Side-chain swaps in a minibinder against a Macrobrachium crustacyanin-A1 subunit-like protein

The binder covers a patch of β-strands and adjoining loops, rich in methionine and aromatic residues, on a crustacyanin-A1 subunit-like protein from Macrobrachium. All structures here are predicted, and every verdict on binding is computed from their interfaces rather than measured.

Target sequence: MEGVWYQHSNTPMEFQPIDKCVQIKYDWDGEGFTTAANGLSRSGVEMKTEGRLYPMAHEEPRLEISAQHSIPSPLVILDTDFFNYACLYSCMELGGSYMTDMGFVYSRKPQLHQAYQGICDEAFRKIGVDMKRFVRTYQGDTCSYLENPQ

Starting binder, 70 residues: MSKAEKAQKKEEKKLLKRMMKFVRRRMKEVGKDDPELAKILKELEKMVKVVDNAKGSFFHLMMMLEAVKN

Folding the sequences together gives this model.
Amino acid sequence: MEGVWYQHSNTPMEFQPIDKCVQIKYDWDGEGFTTAANGLSRSGVEMKTEGRLYPMAHEEPRLEISAQHSIPSPLVILDTDFFNYACLYSCMELGGSYMTDMGFVYSRKPQLHQAYQGICDEAFRKIGVDMKRFVRTYQGDTCSYLENPQ
Amino acid sequence: MSKAEKAQKKEEKKLLKRMMKFVRRRMKEVGKDDPELAKILKELEKMVKVVDNAKGSFFHLMMMLEAVKN
């Protein structure tokens, strides 16, 4: 997962801080990943966010959001070839009363070839996630990214 | 602080205000004593305090708010 990725699509969240031109960089620091996301808010403001992900025990494709938060939020890698695409899933439950899930399709390039999109479609279908929930993230030619491609 | 950093902090404050308004509305709909909504409001209040002085992470907050929409 190390290096630069572009969000091809996600299940949108009402309060997501970065909406367009979404680029995410993962850097291994010896114990986990530092994450750096950048892009544009819905209103077009340049945004940068940072975080941490830790590997779970044994080689699970499962990560936890950093210790800055009191509630762990797992991020599961459903499928990836590391060179083109990644299909990511997260599910959160609060006190047994509330739950939500979210999905992400990442690409090594700002656009993603249709064949790789199909792989993620199948990965999400296998866990019962409706692909109609996904919305394409704008990654057009007007995007200006902070990080260089791979 | 750079112009770009000031613009981002202004945008983050707007987002936090929208989040707090949403949580307060949900508390009126569900009950003011809902423990999960109260925890979220407390986290948002902390985040408002930090956004002026340090970078914050919104990913966790946006997940929690998504969970309490229904």

The binder has three helices. Helix 1 runs past target M47 and K48 to a loop bearing F15 and P17. Helix 3 lies against that loop and against the target strand residues M92, L94, T100 and M102, while the start of helix 2 meets target Y98. Each variant carries one swap in the binder and is compared with the reference, the best design so far.

(1) E43T shortens a helix 2 glutamate that only grazes target S70. The swap is predicted to be neutral. The threonine has no lasting contact, and binder H60 trades target H69 for M92. The glutamate probably contributes little at this edge of the interface.

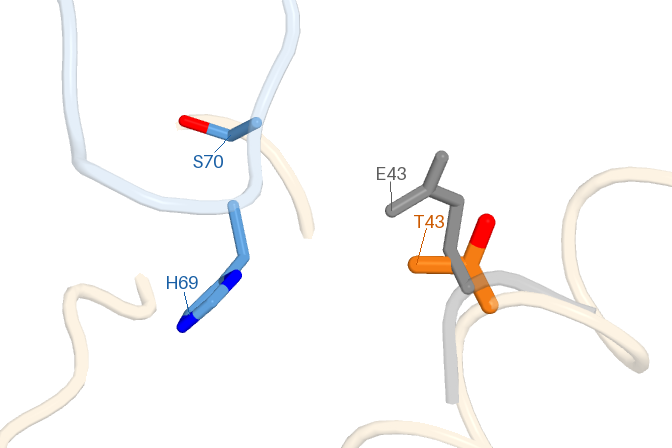
E43T near target H69 and S70, with the old side chain in gray, the new one in orange and target residues in blue. Throughout, dashed lines are the polar contacts of just the one model drawn; the discussion ignores those that don't recur across predictions.

(2) R26Y puts an aromatic ring in place of a helix 1 arginine that has no stable contact with the target. This variant is a poorer predicted binder. The tyrosine also stays off the target, but binder D34 loses its packing against target Y98, and binder E36 leaves target L94 and G95. Binder L37 and I40 meet Y98 instead. The cost appears indirect, perhaps arising from a change in how helix 2 is seated.

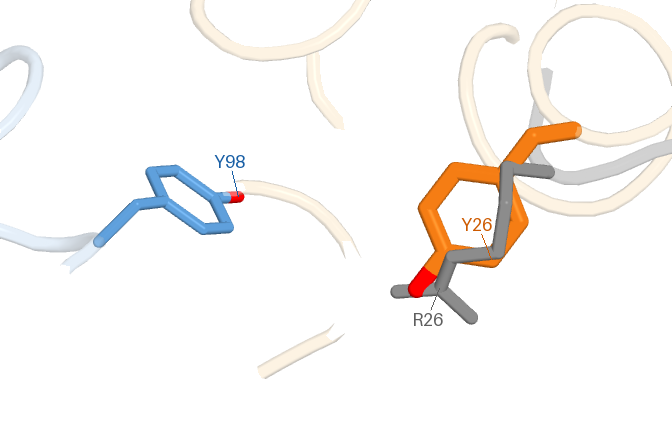
R26Y, shown with target Y98.

(3) K32D reverses a charge in the loop between helices 1 and 2, where the lysine does not engage the target. Predicted binding is essentially unchanged. The aspartate likewise finds no partner, suggesting that the target is too distant for this charge to matter.

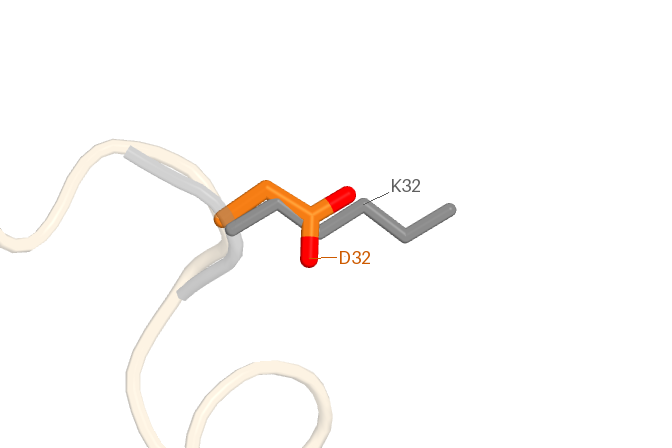
K32D, with no target residue close enough to be drawn.

(4) L65A trims a helix 3 leucine that rests against target F15. The effect is predicted to be neutral. Alanine still reaches F15, and neighboring binder E66 adds packing against target E14 and a hydrogen bond to the F15 backbone. With several other binder residues around the F15 ring, the bulk of this leucine seems dispensable.

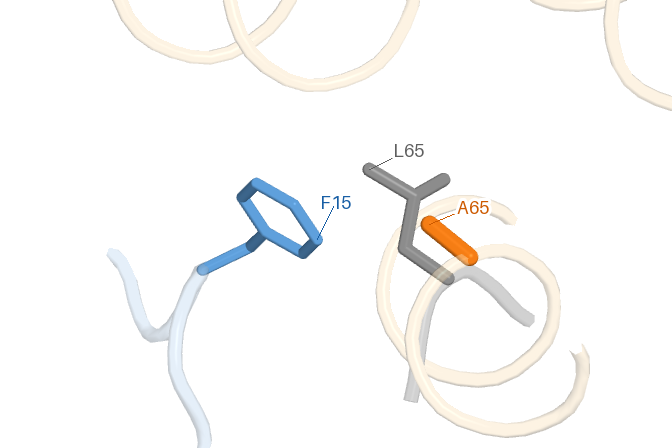
L65A beside target F15.

(5) E66K reverses the charge of a helix 3 glutamate that lies against target M13 and T100 and hydrogen-bonds to the E14 backbone. The variant is neither a better nor a poorer predicted binder. Lysine keeps M13 and forms a salt bridge with target D101, along with a hydrogen bond to its backbone. It also gives up T100 and E14 and approaches the positively charged target R133, so gains and losses plausibly cancel.

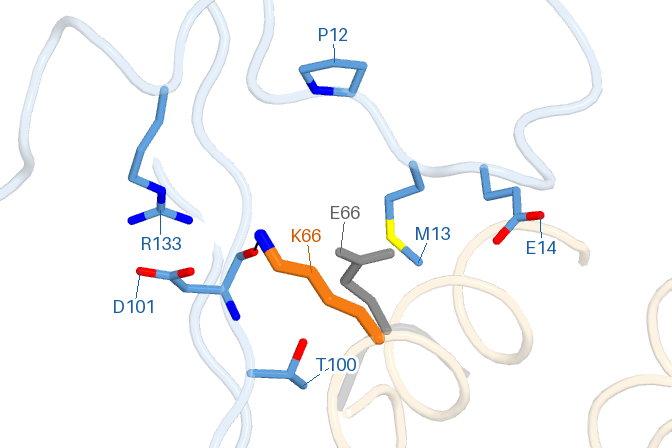
E66K among target P12, M13, E14, T100, D101 and R133.

(6) K69Y replaces a lysine near the binder's C-terminus that forms a salt bridge with target E14. This swap is predicted to be neutral. Tyrosine settles against target E14 and F15, and binder R18 takes over the salt bridge. That substitute partner may explain why the lysine can be spared.

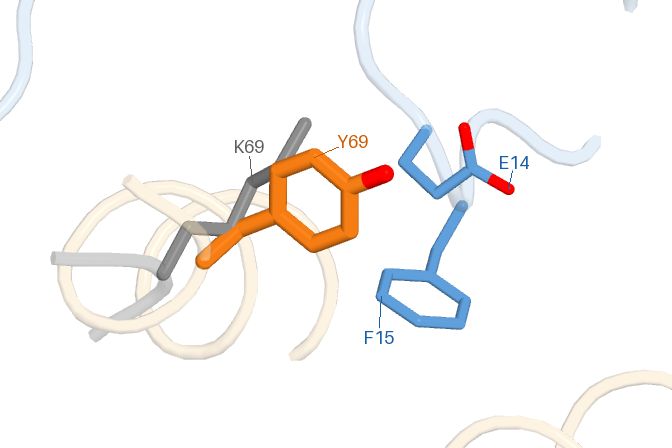
K69Y next to target E14 and F15.

(7) F59M exchanges a helix 3 phenylalanine, in contact with target I65, M102 and F104, for a flexible nonpolar side chain. Predicted binding stays about level. Methionine only brushes target M102, so the contacts do not explain why the ring can go at no apparent cost.

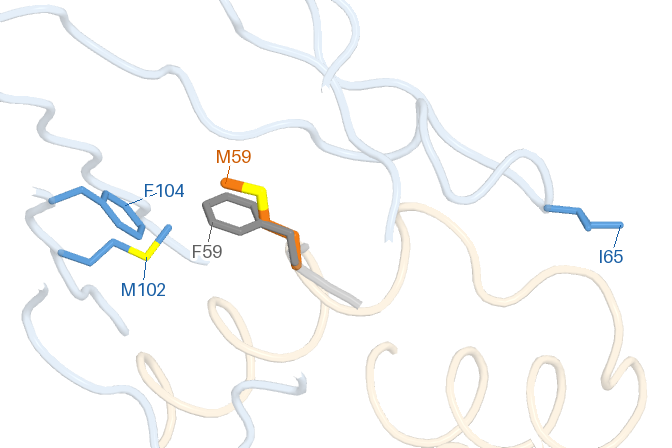
F59M with target I65, M102 and F104.

(8) H60L removes a helix 3 histidine that packs against target H69 and I71 and hydrogen-bonds to S73 and the I71 backbone. The prediction is again neutral. Leucine lies against a different stretch, target L63, E64 and I65, while binder M64 picks up target I71. New nonpolar packing may make up for the lost hydrogen bonds.

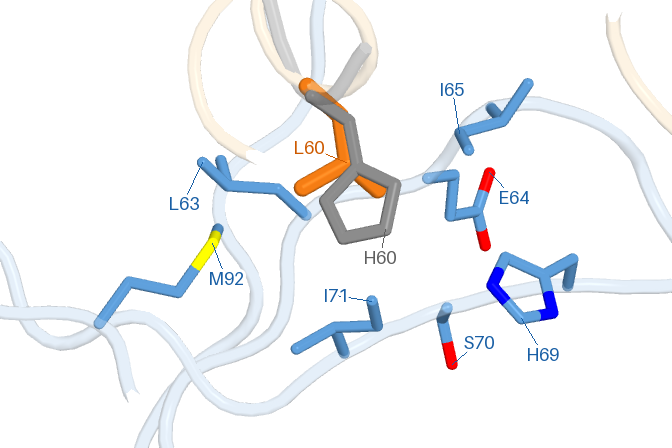
H60L amid target L63, E64, I65, H69, S70, I71 and M92.

(9) A54S adds a hydroxyl in the loop before helix 3, where the alanine makes no sustained contact with the target. The variant is a better predicted binder and becomes the reference. Serine makes no such contact either, so direct interactions do not account for the gain. One possibility is that it steadies the loop, which runs alongside target E50.

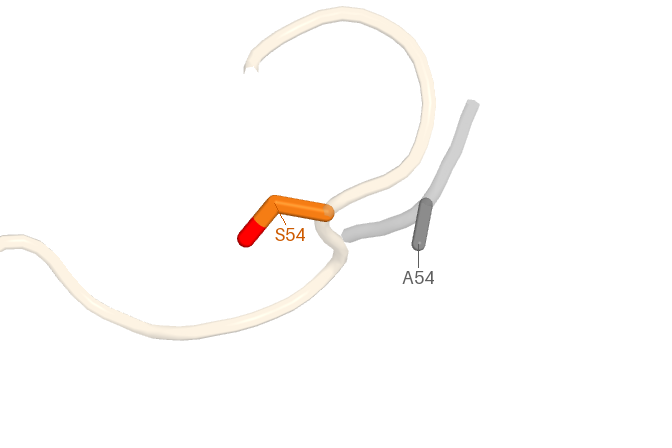
A54S, with no target residue within drawing range.

(10) I40T, made on the reference carrying S54, introduces a smaller, polar side chain where a helix 2 isoleucine just reaches target L94. The swap is predicted to be deleterious. Threonine packs against L94, but binder E36 loses that residue, binder D34 loses its packing with target Y98, and binder Q8 no longer packs against target K48. Isoleucine may help hold the binder's helices in position, a role less suited to threonine.

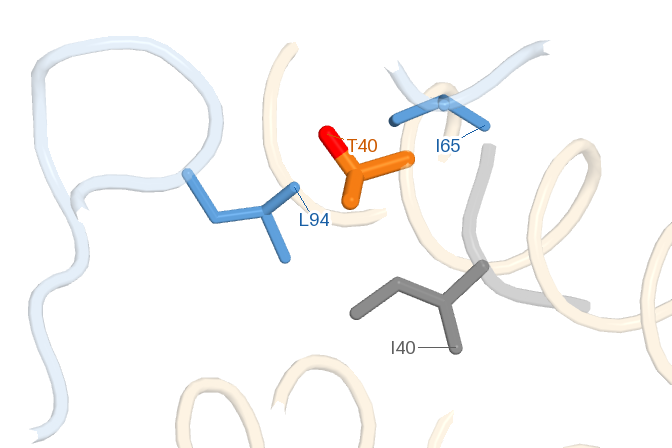
I40T near target I65 and L94, with the old binder laid onto the new pose.

(11) D34S shortens and neutralizes a loop aspartate that both hydrogen-bonds to target Y98 and packs against it. No appreciable change in binding is predicted. Serine retains only a marginal contact with Y98, while binder M62 gains target P17. Neither the aspartate's charge nor its hydrogen bond appears essential.

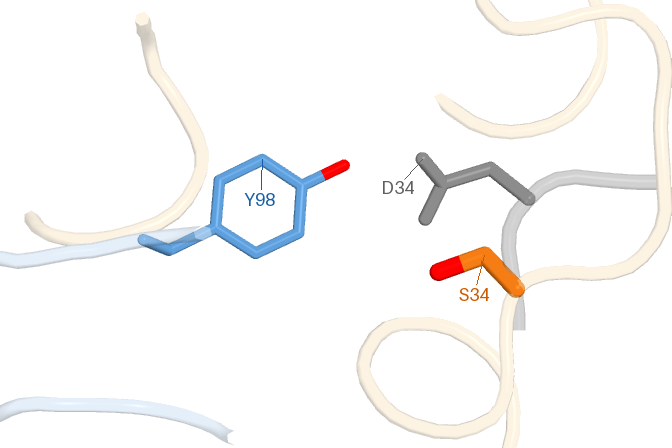
D34S beside target Y98.

(12) L15R places a long, charged side chain where a helix 1 leucine sits against target F15 and P17. The result is a poorer predicted binder. Arginine touches the same residues, but the binder shifts on the target. Binder S57 loses its backbone hydrogen bond with target E50, and binder F59 leaves target I65. The nonpolar rings of phenylalanine and proline probably suit a compact hydrocarbon side chain better than a charged one.

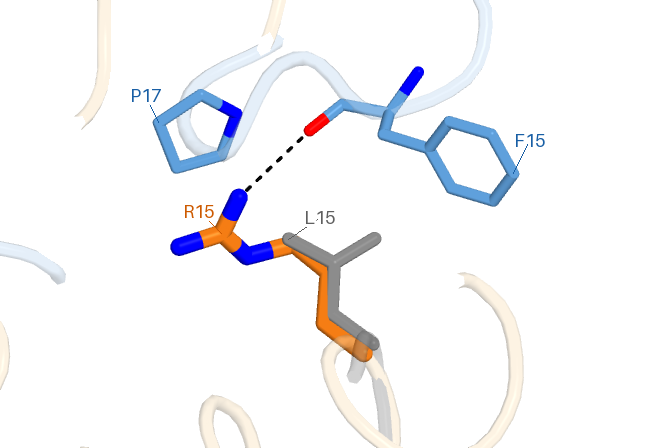
L15R against target F15 and P17.

(13) A67I enlarges a helix 3 alanine that lies against target M99 and T100. This is predicted to be deleterious. Isoleucine keeps those contacts and also reaches target M92, L94 and Y98. However, binder M64 loses target M92 and L94, and binder F59 loses target M102. The branched side chain likely crowds a close fit and displaces its neighbors from the strands.

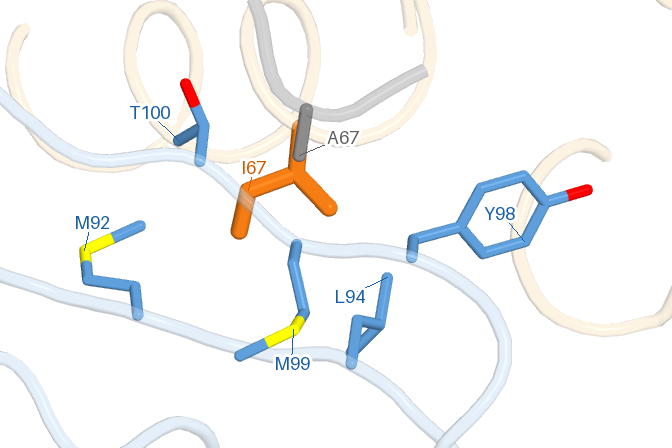
A67I among target M92, L94, Y98, M99 and T100.

(14) E66D removes one methylene from the glutamate that contacts target M13, T100 and the E14 backbone. The swap is predicted to be beneficial, and this variant, which retains S54, becomes the reference. Aspartate keeps the packing against M13 and T100 and hydrogen-bonds to T100 in place of E14. Binder R18 replaces K69 as the salt-bridge partner of target E14, and binder H60 and M62 gain target M92 and M102, respectively. Since lysine here was neutral, the benefit probably reflects the reach and hydrogen-bond geometry of the shorter side chain more than charge.

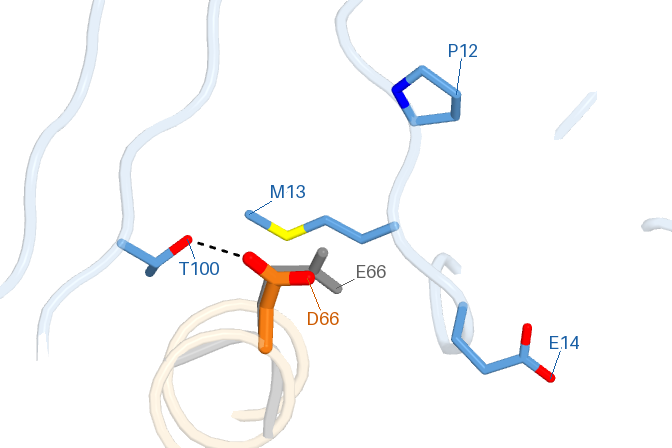
E66D with target P12, M13, E14 and T100.

(15) L15P, made on the reference carrying S54 and D66, substitutes proline for the helix 1 leucine that contacts target F15 and P17. This variant is a far poorer predicted binder. It cannot be placed reliably on the target, so no new contacts can be assigned. Proline lacks the backbone NH needed for helical hydrogen bonding, and probably distorts helix 1 as well as removing the leucine's packing.

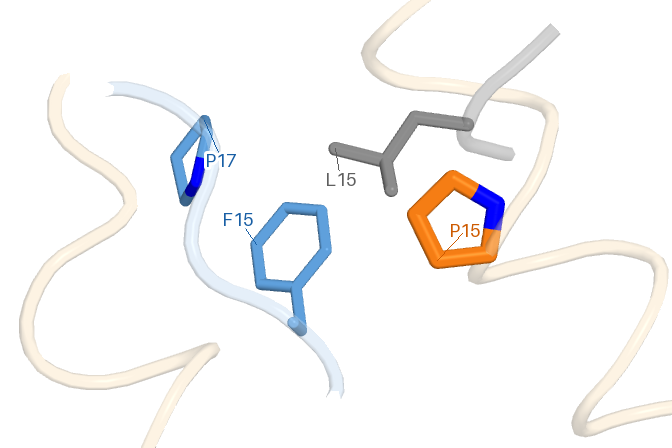
L15P, shown with target F15 and P17.

(16) K39E reverses the charge of a helix 2 lysine with no persistent target contact. The swap is predicted to be neutral. Glutamate also remains clear of the target, consistent with an exposed position that accepts either charge.

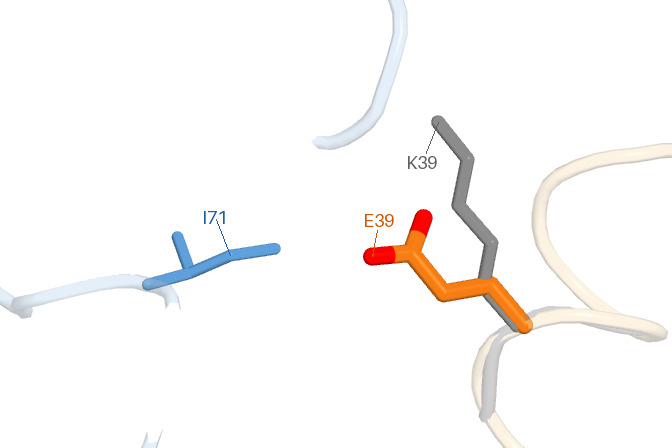
K39E, shown with target I71.

(17) D34N converts the aspartate that packs against and hydrogen-bonds to target Y98 into its amide. The change is predicted to be deleterious. Asparagine keeps the hydrogen bond but not the packing, and binder K55 and S57 lose their backbone hydrogen bonds with target E50. Serine was tolerated here, although on an earlier reference, so loss of charge or Y98 packing is unlikely to be the whole cause. The weakened pairing with E50 may matter more, though its link to this swap is unclear.

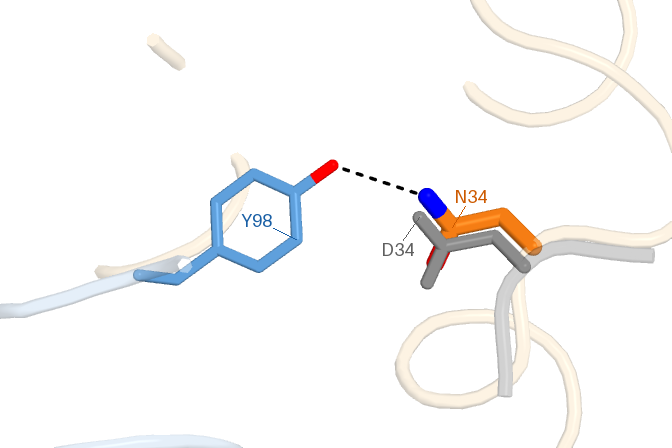
D34N beside target Y98.

The best design overall is variant 14, which carries A54S and E66D. It is a far better predicted binder than the starting design, and its interface is modelled with confidence.

Final binder: MSKAEKAQKKEEKKLLKRMMKFVRRRMKEVGKDDPELAKILKELEKMVKVVDNSKGSFFHLMMMLDAVKN

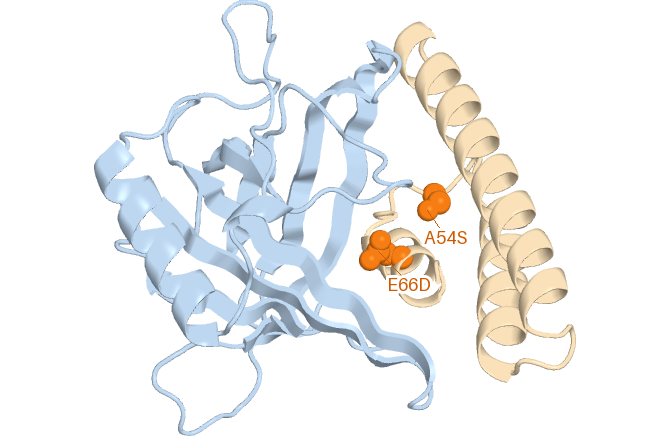
The whole final complex, with the target in pale blue, the binder in pale orange and the side chains that differ from the start as orange spheres.

For this target, the predictions favor nonpolar packing at two neighboring sites. Target F15 is surrounded by binder L15, R18, M19, F22, M62 and L65, with leucine preferred to arginine or proline at position 15. The strand surface around target M92, L94, T100 and M102 takes binder M62, M63, M64 and A67, and position 67 is better kept small. The methionines were not varied, so their importance is inferred from contacts alone.

Around these sites, the predictions favor a short acidic side chain at binder position 66 to hydrogen-bond with target T100, and serine at 54, beside the loop whose K55 and S57 pair with the backbone of target E50. Binder Q8 and E11, also untested, provide hydrogen bonds to the backbone of target K48 and to target S41 and S43. Binder D34, E36 and V68 cover target Y98, with aspartate or serine acceptable at 34.

Binder positions 32, 39, 43, 59, 60, 65 and 69 each tolerate the swap tried. The changes the predictions disfavor are proline or arginine at 15, branched bulk at 67, asparagine at 34, tyrosine at 26 and threonine at 40. The last two show that residues with little or no target contact can still influence predicted binding.